# Side-chain swaps in a minibinder against a MarR family regulator

A tyrosine sits midway along the main helix of the target site, offering a flat aromatic face between two charged patches. The target is a MarR family DNA-binding transcriptional regulator from Actinomycetes, and the binder is an 89-residue helical minibinder. All structures and binding effects described here are computed predictions, with no laboratory measurement behind them.

Target sequence: MDSTRSSATVEAYRLLIADVYQLAGLSRHTAEEIAREEGQSTARWHVLSVLSERPITVSAAARRLGLARQSVQRVVNELKDAGLVVASDNPDDARAPLVRLSDPGRETLARLDDAGGRHRSRLLAGTDLDEASLSQARTTIRQLIRMLSAPAPDEATR

Starting binder: MSFFDAYSQFQKRLTALNQALDRYVAAGNRDPELERALLAALERVEAAVRDLVRVLDPGDDYEVSSLQHAQDAAGFFRSLVRDQVAKGR

Structure prediction before any mutation:
Amino acid sequence: MDSTRSSATVEAYRLLIADVYQLAGLSRHTAEEIAREEGQSTARWHVLSVLSERPITVSAAARRLGLARQSVQRVVNELKDAGLVVASDNPDDARAPLVRLSDPGRETLARLDDAGGRHRSRLLAGTDLDEASLSQARTTIRQLIRMLSAPAPDEATR
Amino acid sequence: MSFFDAYSQFQKRLTALNQALDRYVAAGNRDPELERALLAALERVEAAVRDLVRVLDPGDDYEVSSLQHAQDAAGFFRSLVRDQVAKGR
């Protein structure tokens, strides 16, 4: 009896995780589609967003994004070539210039954020999803995150 | 074909795989025609992952990250499909 329910629960868990993989991939691709419609990429969108908070070095931006410094440097160079960011030399720290948004860069980030908001609103408007149902799903997902972040049961009893 | 287009194709094939899995399981894991369709859909997902590798710019961290996600998703589905097919035998 209990092993049968446990087996069905394990199967339901695995099917759910397969859906989470698919959902994450779809969400990721949707963000890229939105960015491309604005002439950008998700990578550019993330860098613009980090730089909007304050001028920072490429190394600091890379740490914030969890990306290699050289990859962020390549995106920053693309954004500079497009006129969306500017570097500020610091005579006391020429090895680490500060990077910030230009006025067109701020405008571009605003368009990306607005497009993202409109796209999500349109998607949700075509569904029965509401705050209550999404919050309930989030509760279950948070329970699973906690379960996967905890020590194994056998280790916990030793 | 760009990485973006290859990723779109991967997503379409992954969606089809998940749908084939739903149909196979709903039929009780015993319908041979649905089993063949399921295994074929898995093969198409795996081919799409190989396409992503082929067009990857290895210096583009976003593309590398996206490929890693696709590889993880495909691997998870492969294991799940294998177990569901074995359950029906």
């Amino acid at each position: 009896m209990d092993s049968t329910r446990s087996s069905a629960t394990v199967e339901a868990y695995r099917l759910l995780i397969a859906d989470v993989y698919q959902l994450a991939g779809l969400s990721r691709h949707t963000a890229e589609e939105i960015a491309r419609e604005e002439g950008q990429s998700t990578a550019r969108w993330h860098v613009l967003s980090v730089l909007s908070e304050r001028p920072i070095t490429v190394s600091a931006a890379a740490r914030r994004l969890g990306l290699a410094r050289q990859s962020v440097q390549r995106v920053v160079n693309e954004l500079k070539d497009a006129g969306l960011v500017v570097a500020s030399d610091n005579p006391d720290d020429a090895r680490a210039p500060l990077v910030r948004l230009s006025d067109p860069g701020r405008e571009t980030l605003a368009r990306l954020d607005d497009a993202g908001g409109r796209h999500r609103s349109r998607l949700l408007a075509g569904t029965d999803l509401d705050e209550a149902s999404l919050s309930q799903a989030r509760t279950t997902i948070r329970q699973l995150i906690r379960m996967l972040s905890a020590p194994a049961p056998d280790e916990a009893t030793r | 074909m760009s990485f973006f287009d290859a990723y779109s194709q991967f997503q379409k094939r992954l969606t089809a795989l998940n749908q084939a899995l739903d149909r196979y399981v709903a039929a009780g894991n015993r319908d041979p025609e649905l089993e063949r369709a399921l295994l074929a859909a898995l093969e198409r997902v795996e081919a799409a992952v190989r396409d992503l590798v082929r067009v990857l710019d290895p210096g583009d961290d976003y593309e590398v990250s996206s490929l890693q996600h696709a590889q993880d998703a495909a691997g998870f589905f492969r294991s799940l499909v294998r177990d569901q097919v074995a359950k029906g035998r």

Binder helix 1 lies along the target from Asp19 to Arg36. Helix 3 crosses target Arg28 and Tyr21 on its way to Arg14 and Glu11, while the preceding loop meets target Arg74. Each round swaps binder residues and is compared with the baseline, the best design so far.

## Round 1

When you put p.Tyr62Phe/p.Leu80Met/p.Asp83Thr into the binder, predicted affinity falls sharply. Binder Phe62 still rests on target Thr42, and Met80 touches target Leu15 as well as Arg14. Binder Thr83, however, makes only a hydrogen bond to target Arg14, where aspartate forms a salt bridge. Losing that charge pair is a plausible cost, though the swaps cannot be separated.

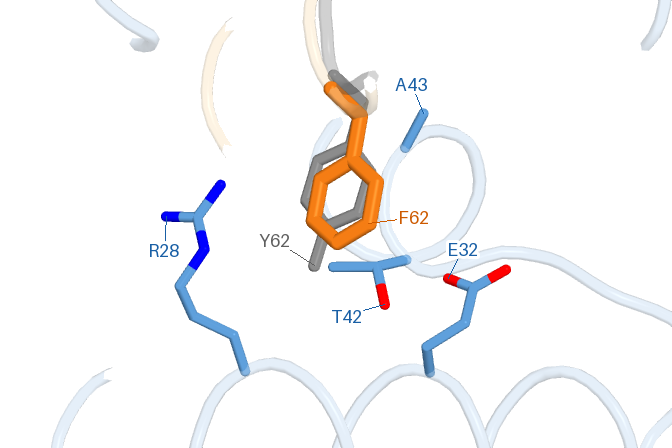
The p.Tyr62Phe swap, with the old side chain gray, the new one orange, and target Arg28, Glu32, Thr42 and Ala43 blue. Each close-up shows one of several predicted models, with close polar atoms joined by dashes; the text follows the consensus of the predictions, so the two can differ.

## Round 2

Our read on p.Ala47Arg/p.His69Phe/p.Ser79Asp: probably no real difference in predicted affinity, so the baseline stays. Binder position 47 makes no lasting target contact either way. Binder Phe69 gives up hydrogen bonds to the target backbone but lies against Tyr21, Ala24 and Gly25. Despite its complementary charge, binder Asp79 only grazes target Arg14, to which serine hydrogen-bonds.

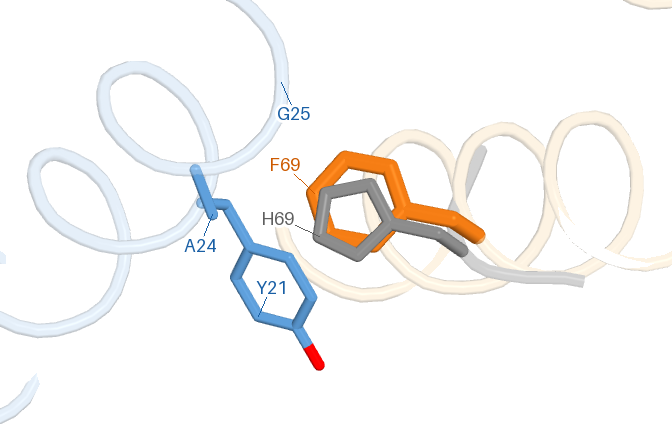
The p.His69Phe swap beside target Tyr21, Ala24 and Gly25.

## Round 3

The modeled complex suggests that p.Asp72Leu leaves binding about level with the baseline, and the swap is not kept. Aspartate and leucine both merely brush target Tyr21, so the added hydrophobic surface probably finds little to cover.

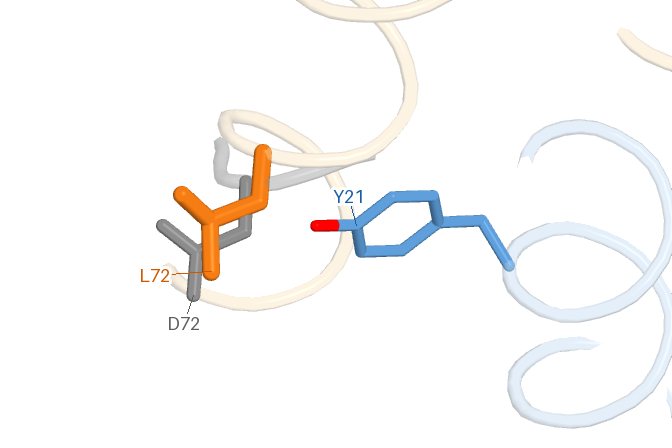
The p.Asp72Leu swap beside target Tyr21.

## Round 4

With p.Tyr62Ala/p.Ala73Tyr/p.Phe77Leu in the binder, expected affinity drops steeply. In the baseline, these positions sit against target Thr42, Tyr21 and Ala18, respectively. The variant cannot be placed reliably, so its contacts are unknown. Removing two rings may leave gaps, while a tyrosine in place of the small alanine may crowd target Tyr21.

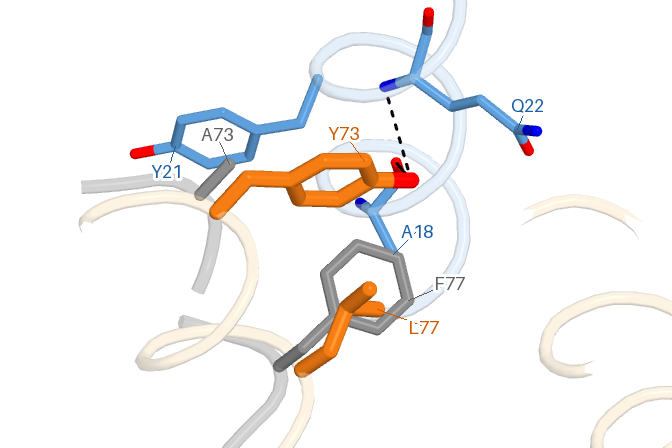
The p.Ala73Tyr/p.Phe77Leu swaps with target Ala18, Tyr21 and Gln22.

## Round 5

Our read on p.His69Phe alone: computed affinity is probably unchanged, and histidine stays. Binder His69 hydrogen-bonds to the backbone of target Tyr21 and Gly25. Phenylalanine cannot, but it fits against target Tyr21, Ala24, Gly25 and Arg28. The ring's packing seems to compensate for the lost polar contacts.

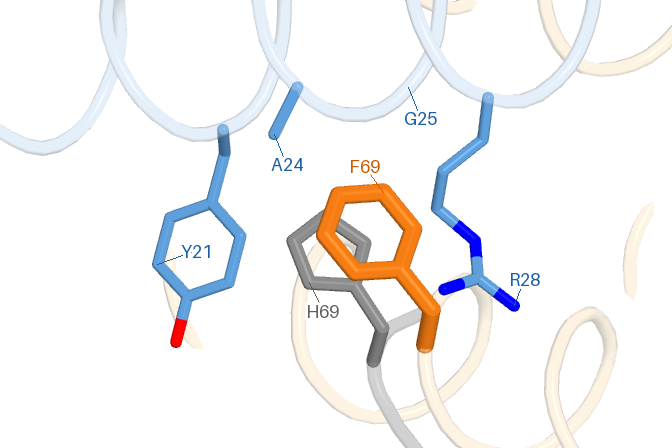
The p.His69Phe swap with target Tyr21, Ala24, Gly25 and Arg28.

## Round 6

The modeled complex suggests that p.Gln11Met tightens binding, and this variant becomes the baseline. Binder Gln11 lies over target Gly25 and Leu26; methionine keeps both contacts and adds target Gln22. A flexible, nonpolar side chain probably suits this glycine and leucine surface better than an amide, which is costly to pull out of water.

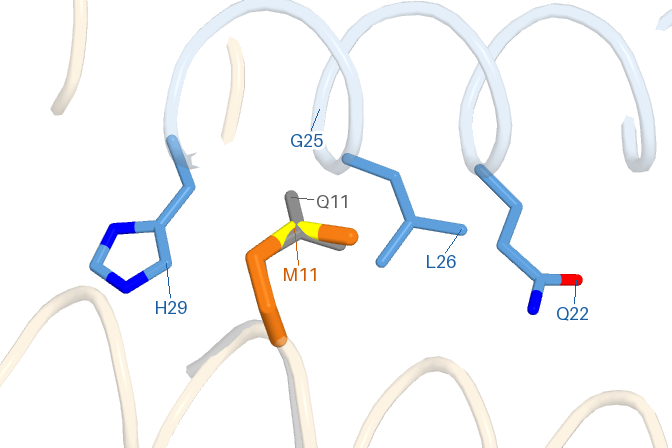
The p.Gln11Met swap with target Gln22, Gly25, Leu26 and His29.

## Round 7

When you put p.Phe76Asp into the binder, predicted affinity falls a long way. Binder Phe76 spans target Arg14, Ile17, Ala18 and Tyr21, whereas aspartate reaches only Tyr21. The distant salt bridge from binder Asp57 to target Arg74 also disappears. A short, charged group is likely a poor cover for this largely nonpolar patch, even with an arginine nearby.

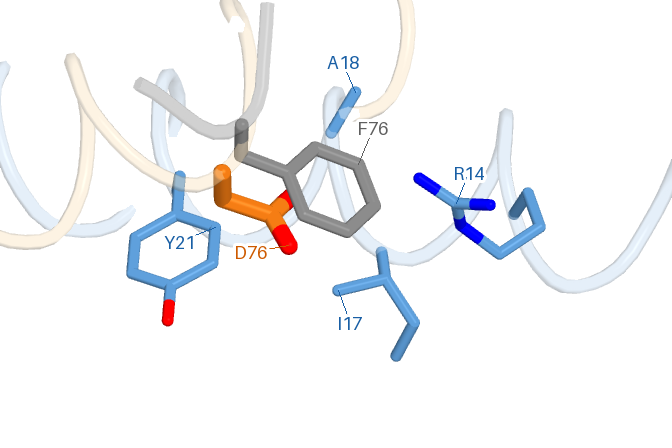
The p.Phe76Asp swap with target Arg14, Ile17, Ala18 and Tyr21.

## Round 8

Our read on p.Ser65Pro/p.Ala73Leu/p.Asp83Ala: probably a large loss in predicted affinity. The original residues supply a hydrogen bond to target Arg28, packing against Tyr21 and a salt bridge to Arg14. No dependable arrangement emerges for the variant. Proline may distort helix 3, leucine may be too bulky, and alanine cannot pair with a charge.

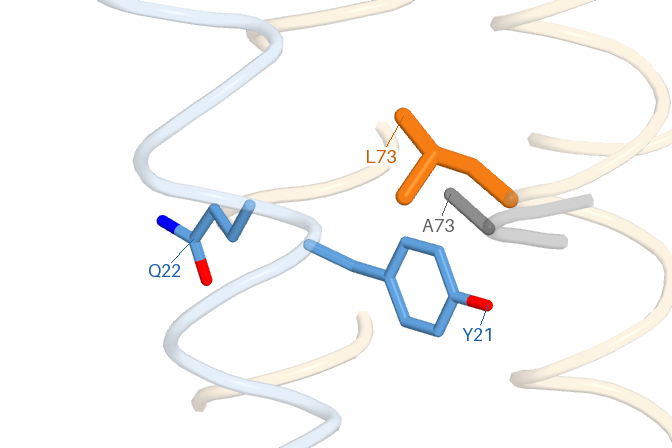
The p.Ala73Leu swap beside target Tyr21 and Gln22.

## Round 9

The model suggests that p.Asn18Thr/p.Asp60Gln/p.Asp83Glu greatly loosens binding. Binder Thr18 keeps the hydrogen bond to target Gln22 but loses the one to Asp19. Binder position 60 goes from skimming target Arg74 to skimming Glu78, and binder Asp57 loses its bridge to target Arg74. Binder Glu83 still pairs with target Arg14, although binder Leu80 slips off that arginine. Preserving this charge pair is evidently not enough to offset the other changes.

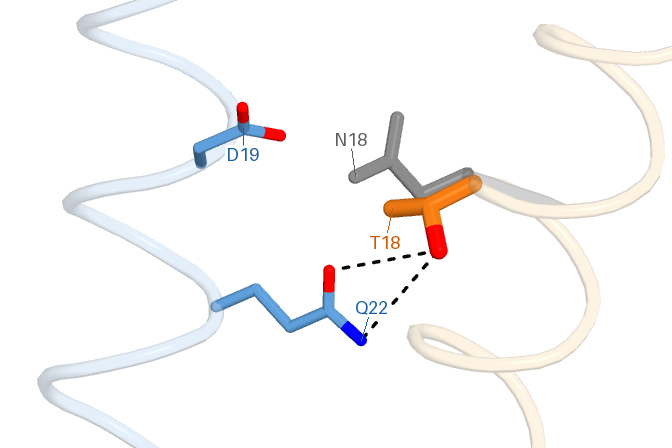
The p.Asn18Thr swap beside target Asp19 and Gln22.

## Round 10

Putting p.Leu14Val/p.Ser65Val/p.Asp83Asn into the binder lowers computed affinity sharply. Binder Val14 still touches target Gln22. Binder Val65 cannot make serine's hydrogen bond to target Arg28, and neutral Asn83 gives up the salt bridge to target Arg14. A weaker hold on both arginines may explain the loss, as may valine's poor fit in helices.

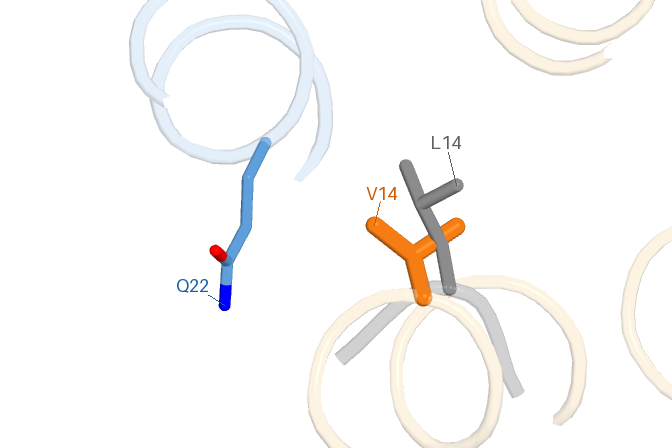
The p.Leu14Val swap beside target Gln22.

## Round 11

Our read on p.Thr15Asn: probably a loss in modeled affinity, so threonine stays. Both side chains hydrogen-bond to target Gln22, and the contacts do not explain the difference.

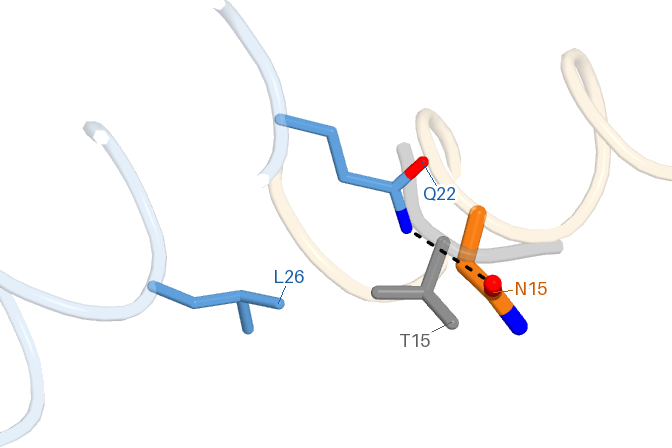
The p.Thr15Asn swap with target Gln22 and Leu26.

## Round 12

The modeled complex suggests that p.Phe4Arg loosens binding. Binder Phe4 lies across target His29, Glu32, Glu33 and Arg36. Arginine gains a salt bridge to target Glu33, but loses His29 and Glu32 and brings its positive charge close to Arg36. This patch of mixed charges seems better served by a broad, neutral ring.

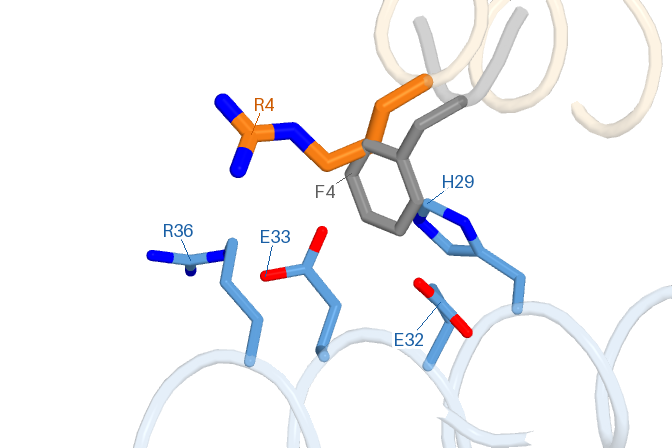
The p.Phe4Arg swap with target His29, Glu32, Glu33 and Arg36.

## Round 13

When you put p.Tyr7Gln/p.Gly75Arg into the binder, predicted affinity rises, and both swaps enter the baseline. Binder Gln7 has only a glancing contact with target His29, where tyrosine packs, and binder Met11 shifts from target Gln22 to His29. Binder position 75 has no persistent target contact before or after. These contacts leave the gain unexplained; replacing glycine may steady helix 3, but that swap is not tested alone.

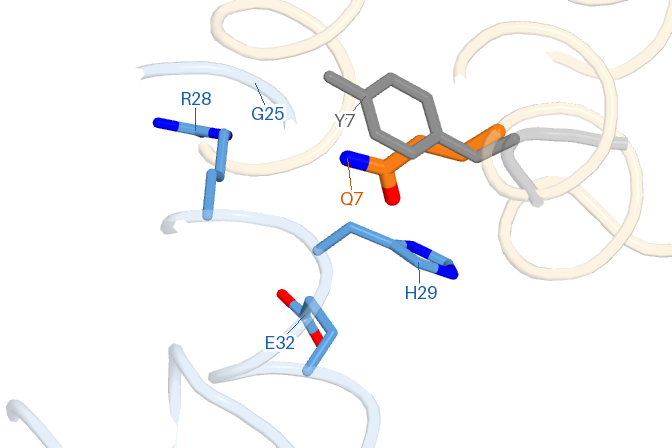
The p.Tyr7Gln swap with target Gly25, Arg28, His29 and Glu32.

## Round 14

Our read on p.Asp57Asn/p.Gly59Pro/p.Phe76Pro: probably a severe loss in expected affinity. In the baseline, binder Asp57 and the Gly59 backbone hold target Arg74, while binder Phe76 covers the patch around target Ile17. The variant's placement is too uncertain to give contacts. A lost charge, a stiffened loop and a helix-breaking proline in place of a ring could each contribute.

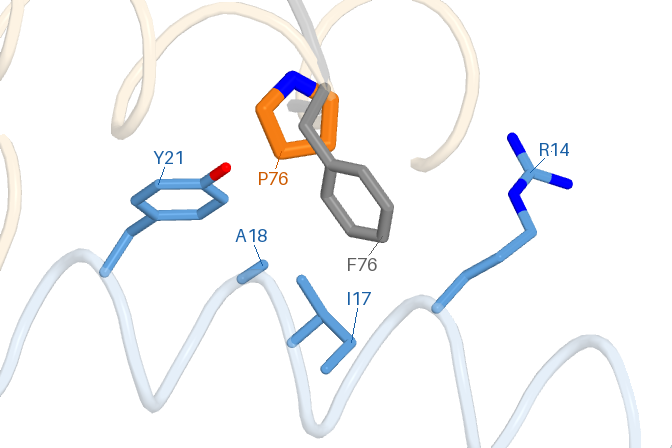
The p.Phe76Pro swap with target Arg14, Ile17, Ala18 and Tyr21.

## Round 15

The model suggests that p.Asp72Phe/p.Asp83Trp weakens binding relative to the baseline. Binder position 72 rests on target Tyr21 either way. Binder Trp83 lies against target Glu11 and Arg14 but forms no salt bridge. Since position 72 tolerates leucine in round 3, the lost charge pair is the likelier cause, though it is not isolated.

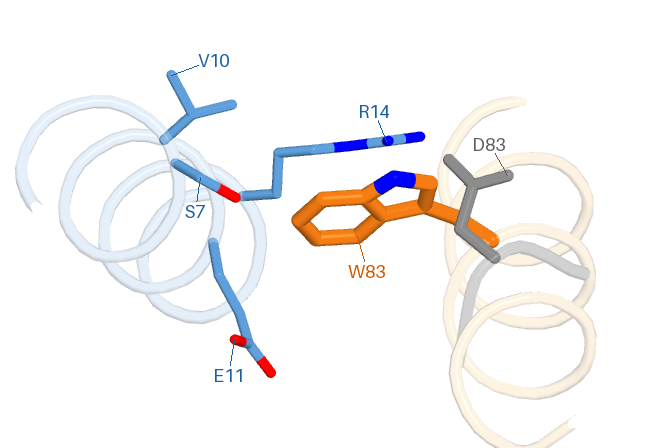
The p.Asp83Trp swap with target Ser7, Val10, Glu11 and Arg14.

## Round 16

With p.Phe4Tyr/p.Gln7Phe/p.Ser66Asn in the binder, computed affinity rises, and all three swaps carry forward. Binder Tyr4 covers the same target residues as phenylalanine, Phe7 puts a ring back on target His29, and Asn66 retains the hydrogen bond to target Arg28. Binder Met11 returns from target His29 to Gln22, and binder His69 gains packing against target Tyr21 and Ala24. Better packing is a reasonable explanation, with no single swap shown to be responsible.

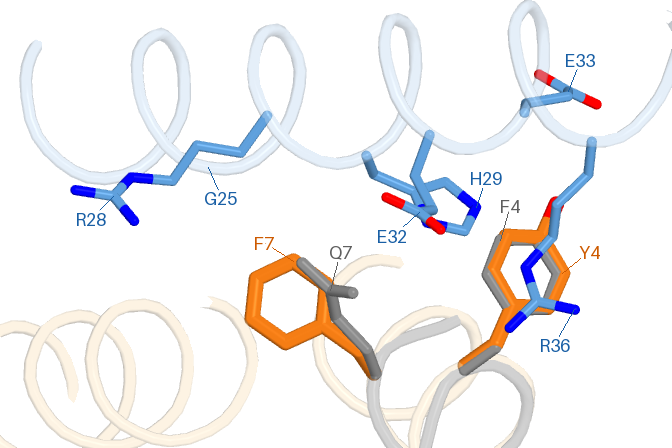
The p.Phe4Tyr/p.Gln7Phe swaps with target Gly25, Arg28, His29, Glu32, Glu33 and Arg36.

## Round 17

Our read on p.Asn18His/p.Leu80Tyr/p.Gln84Leu: probably a large drop in predicted affinity. Binder His18 keeps a hydrogen bond to target Gln22 but trades the one to Asp19 for one to the Ala18 backbone. Binder Leu84 loses the hydrogen bond to target Glu11, while binder Tyr80 makes one and stays against target Arg14. The new contacts apparently do not replace the old, perhaps because the larger rings fit awkwardly.

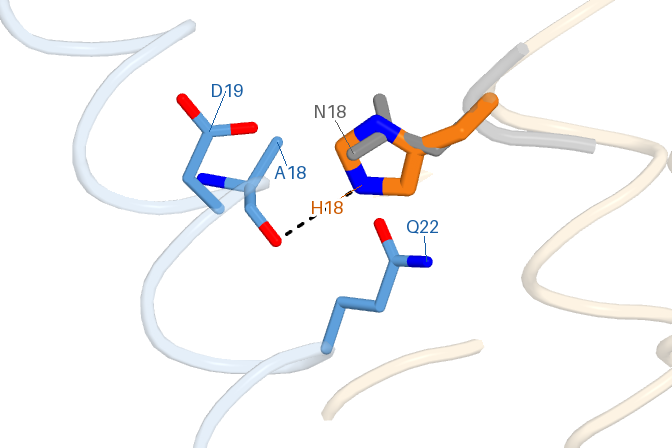
The p.Asn18His swap with target Ala18, Asp19 and Gln22.

## Round 18

The modeled complex suggests that p.Asp60Tyr greatly loosens binding, so the baseline stands. Binder Asp60 hardly reaches target Arg74, whereas tyrosine leans on target Glu32 and hydrogen-bonds to it. The binder shifts on the target, and its Gly59 loses the backbone hydrogen bond to target Arg74. The new contact seems to come at the expense of the loop's seating.

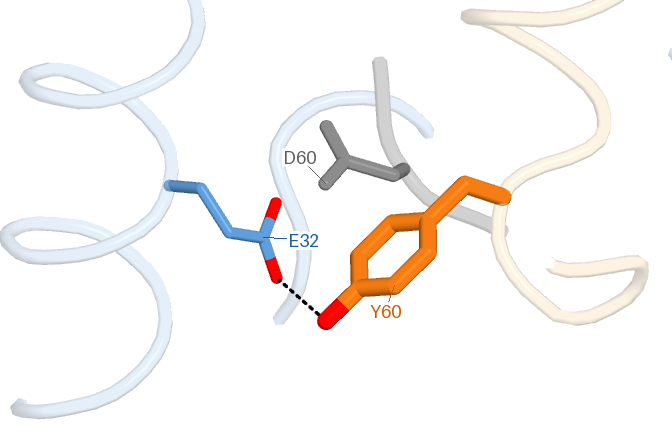
The p.Asp60Tyr swap beside target Glu32, with the old binder laid onto the new pose.

## The resulting design

The best design is the round 16 variant, predicted to bind far better than the start. Its net changes are p.Phe4Tyr/p.Tyr7Phe/p.Gln11Met/p.Ser66Asn/p.Gly75Arg.

Final binder: MSFYDAFSQFMKRLTALNQALDRYVAAGNRDPELERALLAALERVEAAVRDLVRVLDPGDDYEVSNLQHAQDAARFFRSLVRDQVAKGR

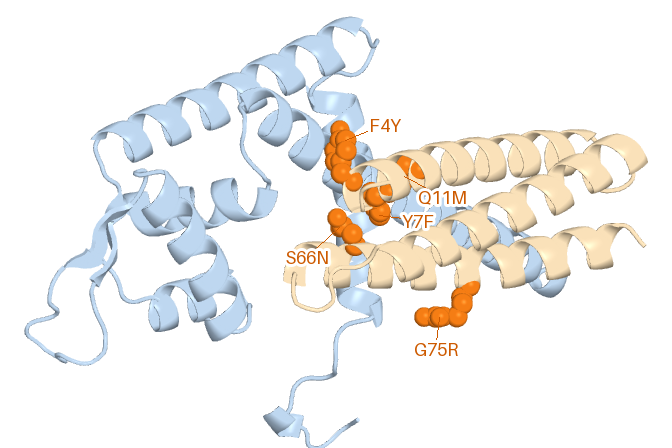
The whole final complex, with the target pale blue, the binder pale orange and side chains that differ from the start as orange spheres.

## What this target wants from a binder

The predictions favor neutral packing along the target's main helix. Single swaps give the clearest support for binder Phe76 over target Ile17, Ala18 and Tyr21, binder Met11 over target Gly25 and Leu26, and an aromatic ring at binder position 4. The best design also has a ring at position 7, although that position changes only alongside others. Binder position 69 accepts histidine or phenylalanine, and position 72 accepts aspartate or leucine.

Around this core, the favored designs keep polar partners: binder Asp83 for target Arg14, binder Ser65 and Asn66 for target Arg28, binder Thr15 and Asn18 for target Gln22, and binder Asp57 and Gly59 for target Arg74. Every variant lacking binder Asp83 fares worse, though always with other swaps present.

The predictions argue against aspartate at binder position 76, arginine at 4, asparagine at 15 and tyrosine at 60. With less certainty, they also disfavor enlarging binder Ala73 or putting proline into helix 3 or the loop before it.